Side chains at a nanobody interface with a nuclear transport factor 2-like protein

The target was a nuclear transport factor 2-like protein from Comatulida: MTAANPDPSQLLAQQFTGYFYEKFQSNREQLAPLFEETSTMTFEGACFKGREQIMAKLMSLPMNMQRILSTADCQALDNTFFIVFIVGQVKSDDDHPHGFAETFLLKNVNGQISIMNSFFRLILHNV

The starting binder was a nanobody: EVQLVESGGGLVQAGGSLGLSCSASGLKSLILEMGWYRQAPGKQREFVARIFLFGQTAYADTVKGRFTISRDNAKNTVYLQMNSLKPEDTAVYYCSSRDLDDNEYWGQGTLVTVSS

Predicted structure:
């Protein structure tokens, strides 16, 4: 068994999630160019459409909110659209970590990546 | 056909600066990584710097603090700003890229000569 170069789709997922989560924590407003007027985010069931609504929601979240222990999968649908699926933990303030799942549909136009759709859900253990 | 074309090489005195650029054309897939390698006469090609799609960078230890890589994704162009140049920086500098289909592309190189 040979460890070859990383799978390109996995590399894309690593690059995107690294960028997105780092900026979300450190410089959240820098995420705005990733969203378009037609972008849609579903956050805990609530829908936000367009850059302004999406960024208003993201900026309303705790400033010390961070994603930790994430695993990312990526599937390229073609050279234009990519699906990234993340499972990890999120922590803010002094709360214990909560599980989350997050999905992005990414669009590539000549090397410019935008988020067309995203979904975020806390994974709550209610039995 | 994918083509990488370097420019900006030339002769410069030690302590000087030089900017390289490399434009990619004919792309069929998303470019995940662009970078610079160099080869001095009689030596193996060595890594200089690379930059990923979202701006993460890496540098060889021998150039850290002196060289800066940057990327313009809209133009599919990568740049290498070289400051505080030394005679040992003399080499042919090659642009490289890797795309989403795991294809690797190389330019033909541009000569940088640093005189003492």
């Amino acid at each position: 068994m040979t460890a070859a170069n990383p799978d390109p789709s996995q590399l894309l997922a690593q690059q995107f999630t690294g960028y997105f989560y780092e900026k979300f924590q450190s410089n959240r407003e820098q995420l705005a160019p990733l969203f378009e007027e037609t972008s849609t985010m579903t956050f805990e069931g609530a829908c936000f459409k367009g850059r302004e609504q999406i960024m208003a929601k993201l900026m309303s979240l705790p400033m010390n909110m961070q994603r930790i222990l994430s695993t990312a999968d990526c599937q390229a649908l073609d050279n234009t659209f990519f699906i990234v699926f993340i499972v990890g933990q999120v922590k803010s303030d002094d709360d214990h970590p909560h599980g989350f799942a997050e999905t992005f549909l990414l669009k590539n136009v000549n090397g410019q990546i935008s988020i067309m759709n995203s979904f975020f859900r806390l994974i709550l253990h209610n039995v | 056909e994918v083509q990488l074309v370097e420019s900006g090489g030339g002769l410069v005195q030690a302590g000087g600066s030089l900017g390289l650029s490399c434009s990619a054309s004919g792309l069929k897939s998303l470019i995940l990584e662009m970078g610079w390698y160099r080869q001095a006469p009689g030596k193996q090609r060595e890594f200089v710097a690379r930059i990923f799609l979202f701006g993460q960078t890496a540098y060889a230890d021998t150039v850290k603090g002196r060289f800066t890589i940057s990327r313009d994704n809209a133009k599919n162009t990568v740049y290498l700003q070289m400051n505080s140049l030394k005679p040992e920086d003399t080499a042919v500098y090659y642009c490289s890229s890797r795309d989403l289909d795991d294809n690797e592309y190389w330019g033909q190189g541009t000569l940088v000569t640093v005189s003492s």

Residues are numbered sequentially along each chain, not by an antibody scheme. All structures and outcomes were computed predictions, untested by experiment.

The site was largely hydrophobic, formed by helical target residues (Pro8, Leu11, Leu12, Gln15, Phe16, Tyr19) and neighbouring strand residues (Phe82, Asn108, Ile113). The binder met it with all three of its binding loops, CDR1, CDR2 and CDR3. Each round made substitutions in the best design so far, called the parent, and was compared with it.

Round 1. There was reason to expect that Phe54Tyr, in CDR2, made binding far weaker. The parent's ring lay against target Gln15, Phe16, Tyr19 and Ile113, whereas the variant could not be placed reliably. Tyrosine adds only a hydroxyl, so this pocket may have lacked either room or a hydrogen-bond partner for it.

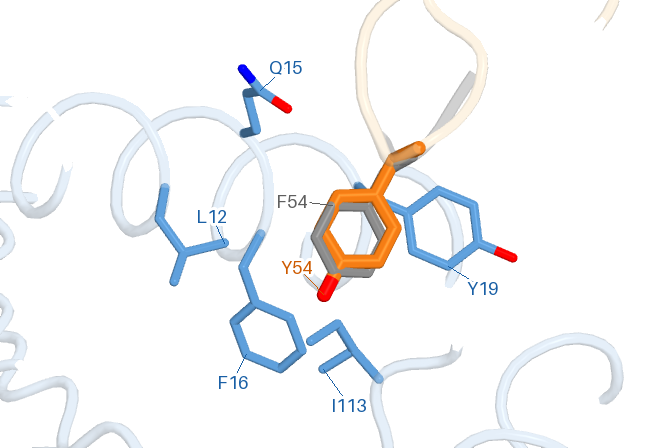
Phe54Tyr, with the old side chain gray, the new one orange, and target residues including Phe16, Tyr19 and Ile113 blue. Throughout, dashed lines are the polar contacts of just the one model drawn; the text goes by what most predictions agree on, which may be fewer bonds.

Round 2. Our model estimated that Leu30Phe, in CDR1, greatly diminished binding. Leucine had nestled among target Leu12, Phe82, Asn108 and Ile113. No dependable complex emerged with phenylalanine, perhaps because a larger, rigid ring did not fit, however hydrophobic it was.

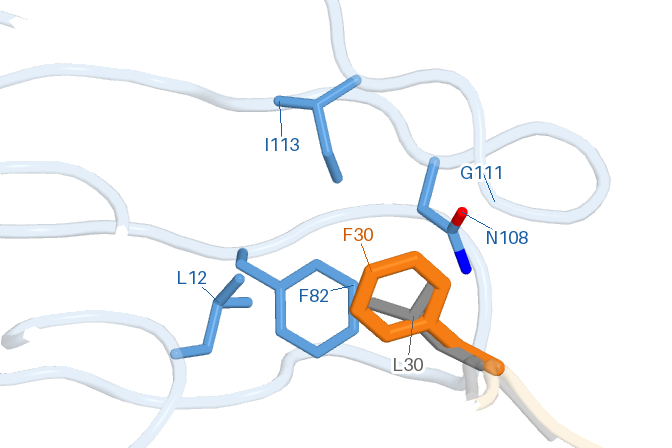
Leu30Phe beside target Leu12, Phe82, Asn108 and Ile113.

Round 3. It seemed that Gln56Phe in CDR2, with Arg98Lys and Leu100Val in CDR3, left predicted affinity far lower. Binder Gln56 had hydrogen-bonded to the backbone of target Gln15, the arginine had grazed target Asn5 and Pro6, and the leucine had rested on target Pro8 and Phe82. The variant's position was uncertain. Phenylalanine cannot make that bond and valine has less reach than leucine, but no single cause was isolated.

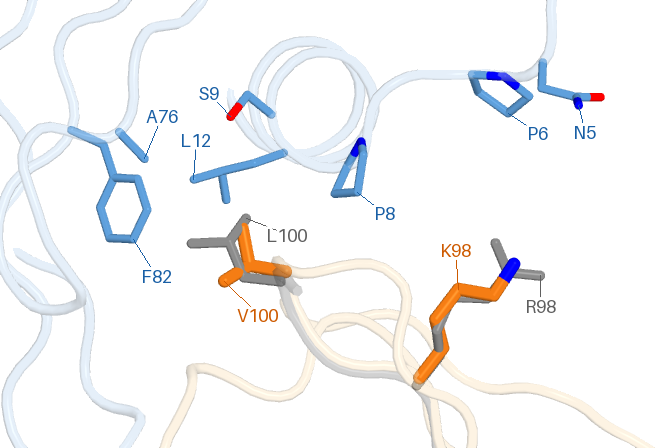
Leu100Val and Arg98Lys near target Asn5, Pro6, Pro8 and Phe82.

Round 4. The modelled interface after Arg98Tyr, in CDR3, was plausibly more stable. Where arginine had only skimmed target Asn5 and Pro6, tyrosine packed against target Pro8 and Leu11. A broad ring probably suited these nonpolar side chains better than a flexible, charged chain did. This variant became the parent.

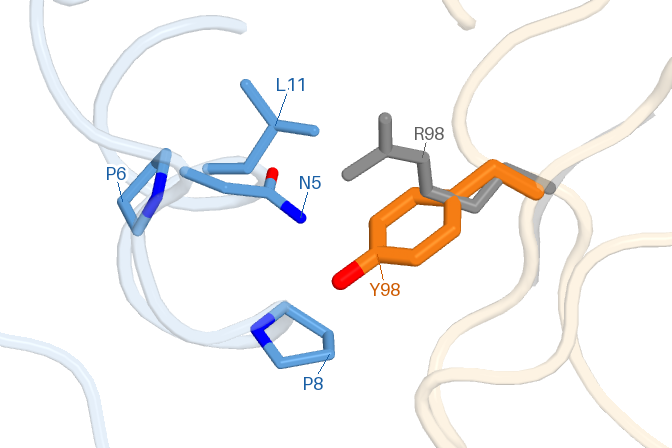
Arg98Tyr with target Asn5, Pro6, Pro8 and Leu11.

Round 5. With Lys28Thr engineered into CDR1, the target was predicted to find the binder an essentially unchanged partner. Both residues hydrogen-bonded to target Asn79 through their own backbone, which likely made the side chain unimportant. The parent was kept.

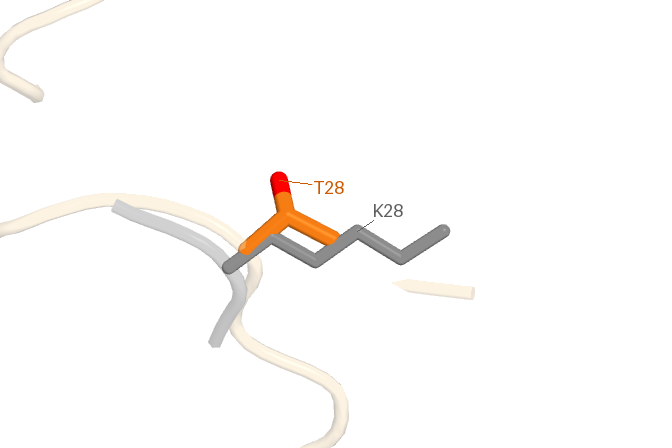
Lys28Thr, with no target residue near enough to draw.

Round 6. There was reason to expect that Leu100Glu, in CDR3, made binding much weaker. Leucine had covered target Pro8 and Phe82, and the variant found no convincing placement. Pressing a carboxylate against such residues would strip away its water with little compensation, a likely reason for the loss.

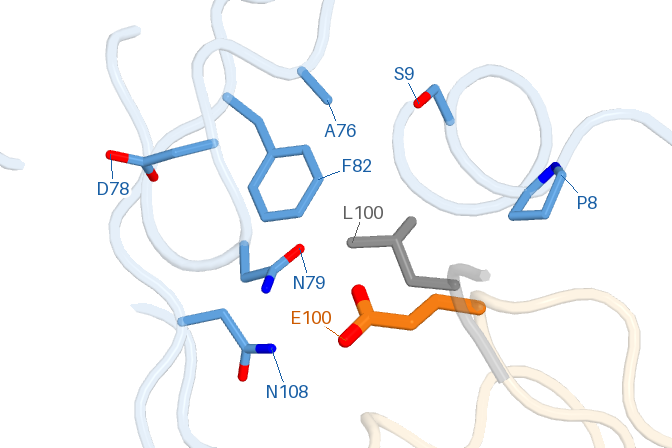
Leu100Glu near target Pro8, Ala76, Asp78 and Phe82.

Round 7. Our model estimated that Asp99Val, in CDR3, diminished binding. Either side chain merely brushed target Pro8. Elsewhere, binder Ser29 lost its hydrogen bond to target Asn79, while the binder's framework residue Asn73 gained contact with target Gly111. The local contacts did not explain the decline.

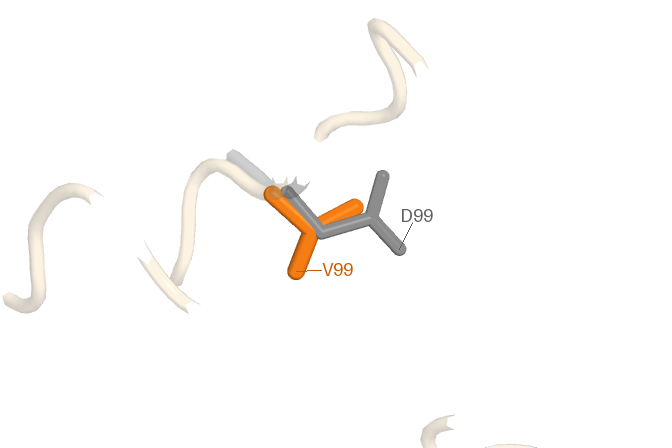
Asp99Val, with no target residue close enough to show.

Round 8. It seemed that Phe54Met in CDR2, with Tyr98Ser and Leu100Ala in CDR3, left predicted affinity much lower. The substitutions removed one ring from beside target Phe16 and Tyr19 and another from target Pro8 and Leu11, and shortened the side chain facing target Phe82. No trustworthy arrangement resulted. Lost hydrophobic packing was a reasonable explanation, though each substitution's share was unknown.

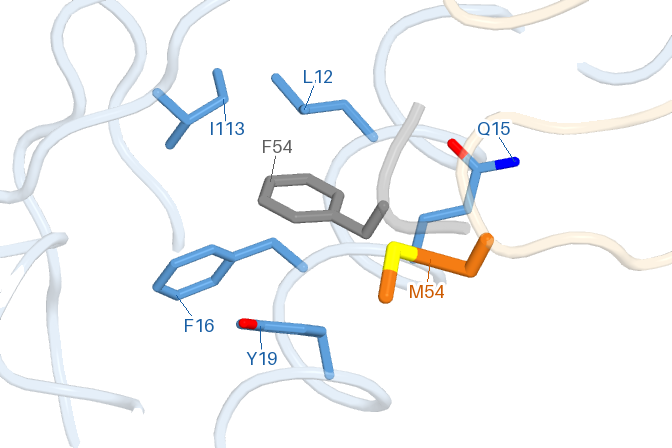
Phe54Met among target Gln15, Phe16, Tyr19 and Ile113.

Round 9. The computed interface after Ser29Asn in CDR1 and Leu53Ile in CDR2 was plausibly less stable. Asparagine kept the hydrogen bond to target Asn79, and isoleucine still met target Ile113. However, the backbones of binder residues 53 and 32 both lost their hydrogen bonds to target Gln15. Isoleucine branches close to the backbone and may have disturbed the loop, although it was not tested alone.

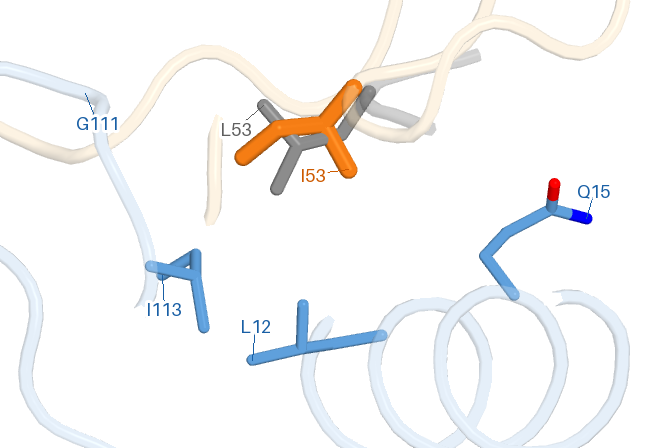
Leu53Ile beside target Leu12, Gln15, Gly111 and Ile113.

Round 10. With Leu53Arg built into CDR2, the target was expected to find the binder a looser partner. Arginine kept the backbone bond to target Gln15 and both touched and hydrogen-bonded to target Gly111, but gave up target Ile113. Binder Leu30 also left target Asn108. The new polar contact apparently did not repay the lost packing.

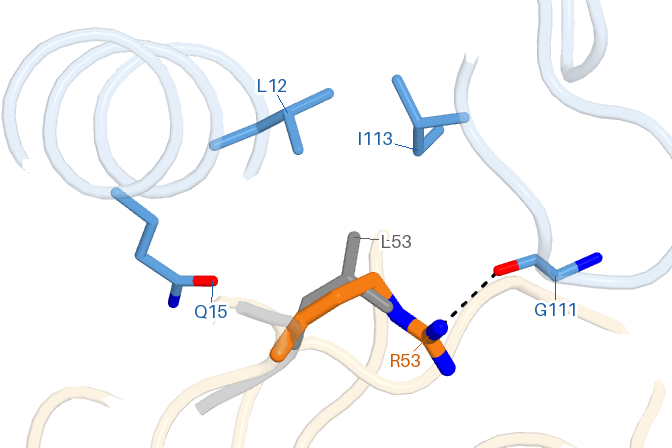
Leu53Arg with target Gln15, Gly111 and Ile113.

Round 11. There was reason to expect that Lys28Thr, Phe52Leu and Leu100Phe, one in each CDR, made binding stronger. Binder Phe100 retained target Pro8 and Phe82 and also reached Ser9, Leu12, Cys74 and Ala76, spanning helix and strands. Binder Thr28 kept the backbone bond to target Asn79, and Leu52 held target Gln15 but not Leu11. Elsewhere in the binder, Leu30 gained packing against target Phe82 and Ile113, Asn73 bonded to the backbone of target Gly111, and Ser29 lost its bond to target Asn79. The new ring's reach was the likeliest benefit, but it was not isolated. All three substitutions were carried forward.

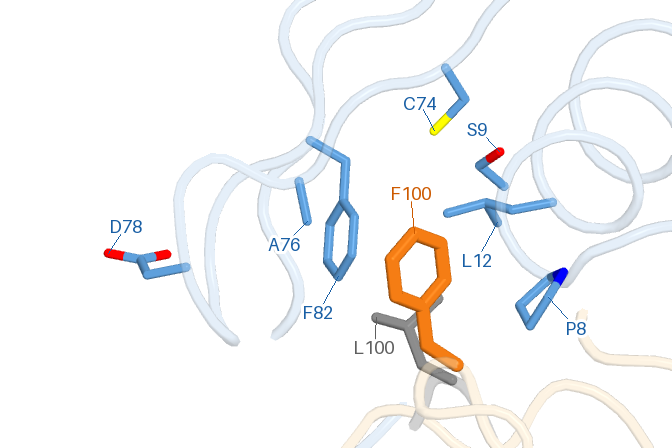
Leu100Phe among target Pro8, Ser9, Leu12, Cys74, Ala76 and Phe82.

Round 12. Our model estimated that Gln56Met in CDR2, with Asp99Met and Phe100Tyr in CDR3, did not appreciably change binding. Binder positions 56 and 99 made only glancing contact before and after, and tyrosine kept the ring's contacts except target Cys74. A hydroxyl thus appeared tolerable here, unlike at binder position 54. The parent stayed.

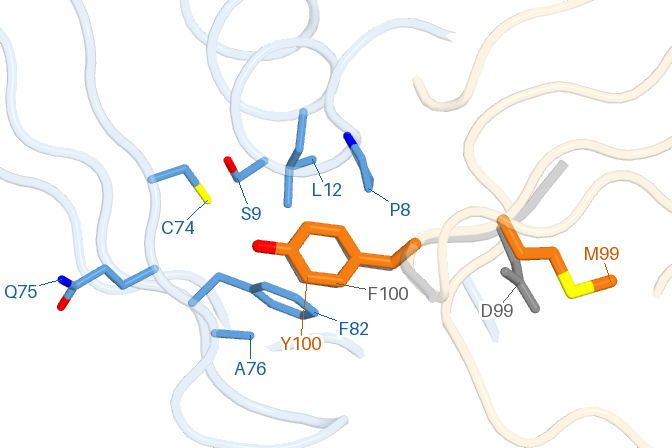
Phe100Tyr and Asp99Met with target Pro8, Leu12, Ala76 and Phe82.

Round 13. It seemed that Tyr98Ile and Phe100Leu, both in CDR3, left computed affinity lower. The tyrosine had lain against target Met1 and Leu11, whereas isoleucine made no lasting contact. Leucine kept target Pro8, Leu12 and Phe82 but fell short of Ser9, Cys74 and Ala76. Binder Leu30 and Leu32 lost packing too. Hydrophobicity apparently could not replace the rings' size and shape.

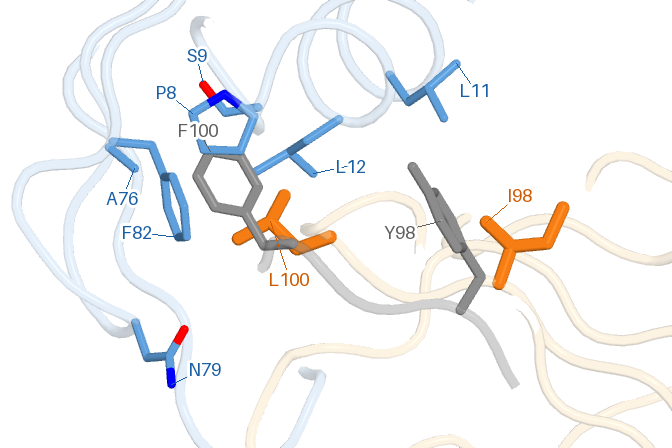
Phe100Leu and Tyr98Ile near target Pro8, Leu11, Leu12 and Phe82.

Round 14. The predicted interface after Leu32Phe and Glu33Phe in CDR1 and Asp102Phe in CDR3 was plausibly less stable. Binder Phe32 preserved leucine's contacts, Phe33 reached target Asn5 and Leu11, and Phe102 spread from target Pro8 to Ser9, Leu12, Ala76 and Phe82. Yet the binder shifted, and its Leu30 lost target Leu12, Phe82 and Ile113. The added bulk may have bought new contacts at the expense of better ones.

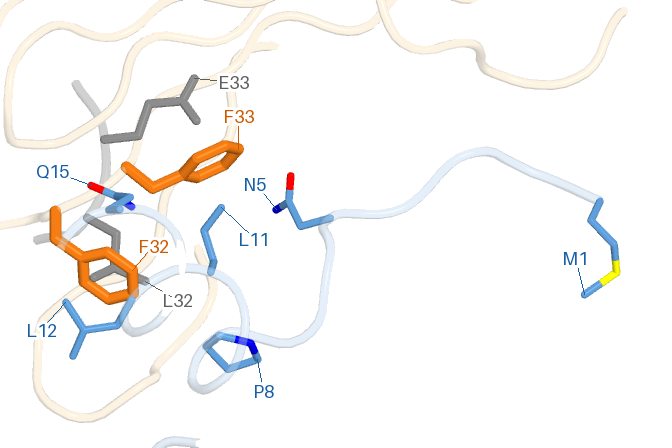
Leu32Phe and Glu33Phe beside target Asn5, Pro8, Leu11, Leu12 and Gln15.

Round 15. With Leu52Ile and Phe54Leu in CDR2 and Tyr98Val in CDR3, the target was predicted to find the binder a far looser partner. In the parent, Leu52 had touched target Gln15, while the rings had covered the target's Phe16 and Tyr19 pocket and its Met1 and Leu11. The variant had no reliable placement. Losing both rings was a probable cause, as in round 8.

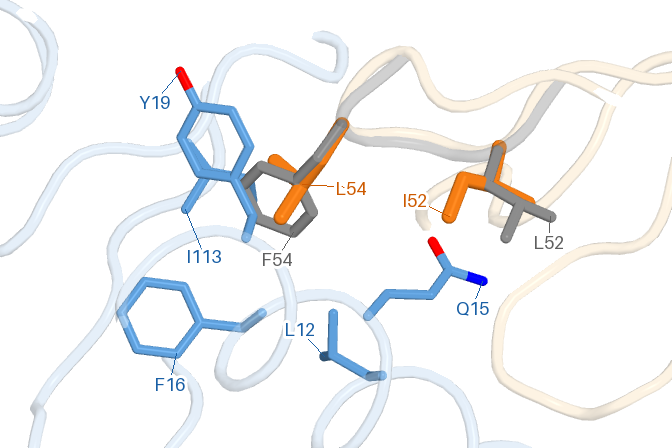
Phe54Leu and Leu52Ile laid onto the parent's pose, with target Gln15, Phe16, Tyr19 and Ile113.

Round 16. There was reason to expect that Leu52Thr in CDR2 and Asp102Gly in CDR3 made binding stronger. Threonine still rested on target Gln15, while glycine kept little of aspartate's contact with target Pro8. Binder Glu33, Leu53 and Phe54 gained packing against target Leu11, Gly111 and Leu12, respectively. Against that, binder Leu30 lost target Leu12 and Ile113, and binder Leu53 lost its backbone bond to target Gln15. Smaller residues may have let the loops settle, but these mixed changes offered no clear explanation. Both substitutions entered the parent.

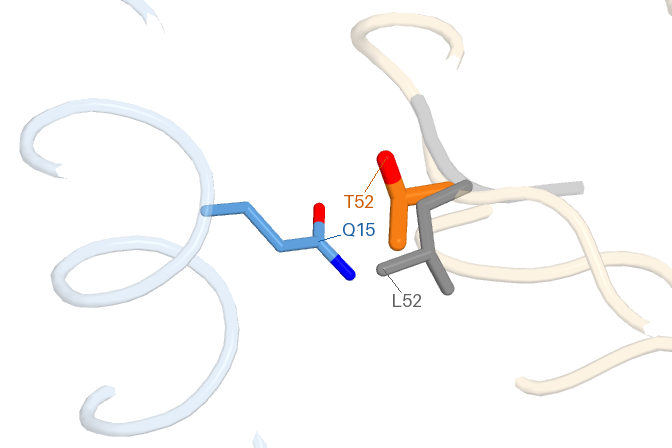
Leu52Thr next to target Gln15.

Round 17. Our model estimated that Tyr98Leu and Glu104Gly, both in CDR3, diminished binding. In this parent, tyrosine lay along target Asn5, Pro6, Pro8 and Leu11 and hydrogen-bonded to the Pro6 backbone; leucine scarcely reached Leu11. The glutamate had only grazed target Asn5, so losing tyrosine probably mattered more. Binder Thr28 also lost its bond to target Asn79.

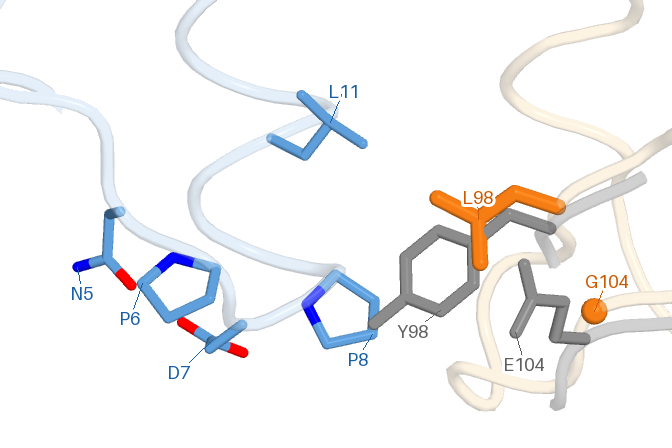
Tyr98Leu and Glu104Gly near target Asn5, Pro6, Pro8 and Leu11.

The best design overall came from round 16 and was predicted to bind far better than the start. It carried Lys28Thr, Phe52Thr, Arg98Tyr, Leu100Phe and Asp102Gly: EVQLVESGGGLVQAGGSLGLSCSASGLTSLILEMGWYRQAPGKQREFVARITLFGQTAYADTVKGRFTISRDNAKNTVYLQMNSLKPEDTAVYYCSSYDFDGNEYWGQGTLVTVSS

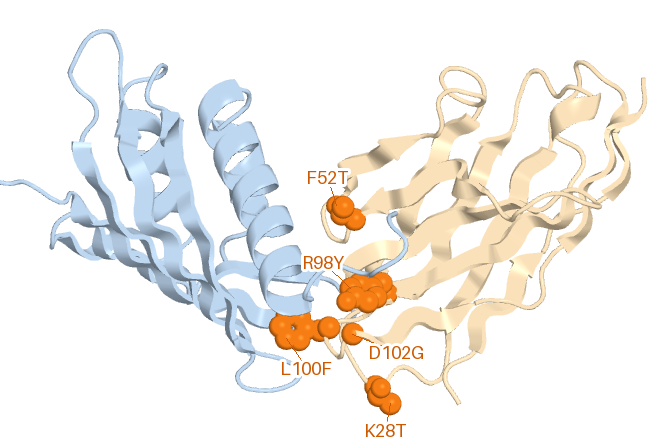
The whole final complex, with the target pale blue, the binder pale orange and side chains that differ from the start as orange spheres.

The predictions for this target favored an interface carried by aromatic rings at binder positions 54, 98 and 100. Position 54 preferred phenylalanine against target Phe16, Tyr19 and Ile113. Position 98 did best with tyrosine, which could both cover target Pro8 and Leu11 and bond to the Pro6 backbone. Position 100 suited phenylalanine, and apparently tyrosine, between the target's helix and its Ala76 and Phe82. Leucines at binder positions 30, 32 and 53 supplied the surrounding packing, alongside hydrogen bonds to target Gln15, Asn79 and Gly111. Small residues at binder positions 52 and 102 were favored as a pair, and position 28 accepted lysine or threonine.

The predictions argued against giving the binder a hydroxyl on the ring at 54, a ring at 30, arginine at 53, valine at 99 or glutamate at 100. Every variant that traded one of the three main rings for a nonaromatic residue also fared worse, though always alongside other substitutions. Adding several more rings at once did not help either, which suggested that bulk paid only where the target had room for it.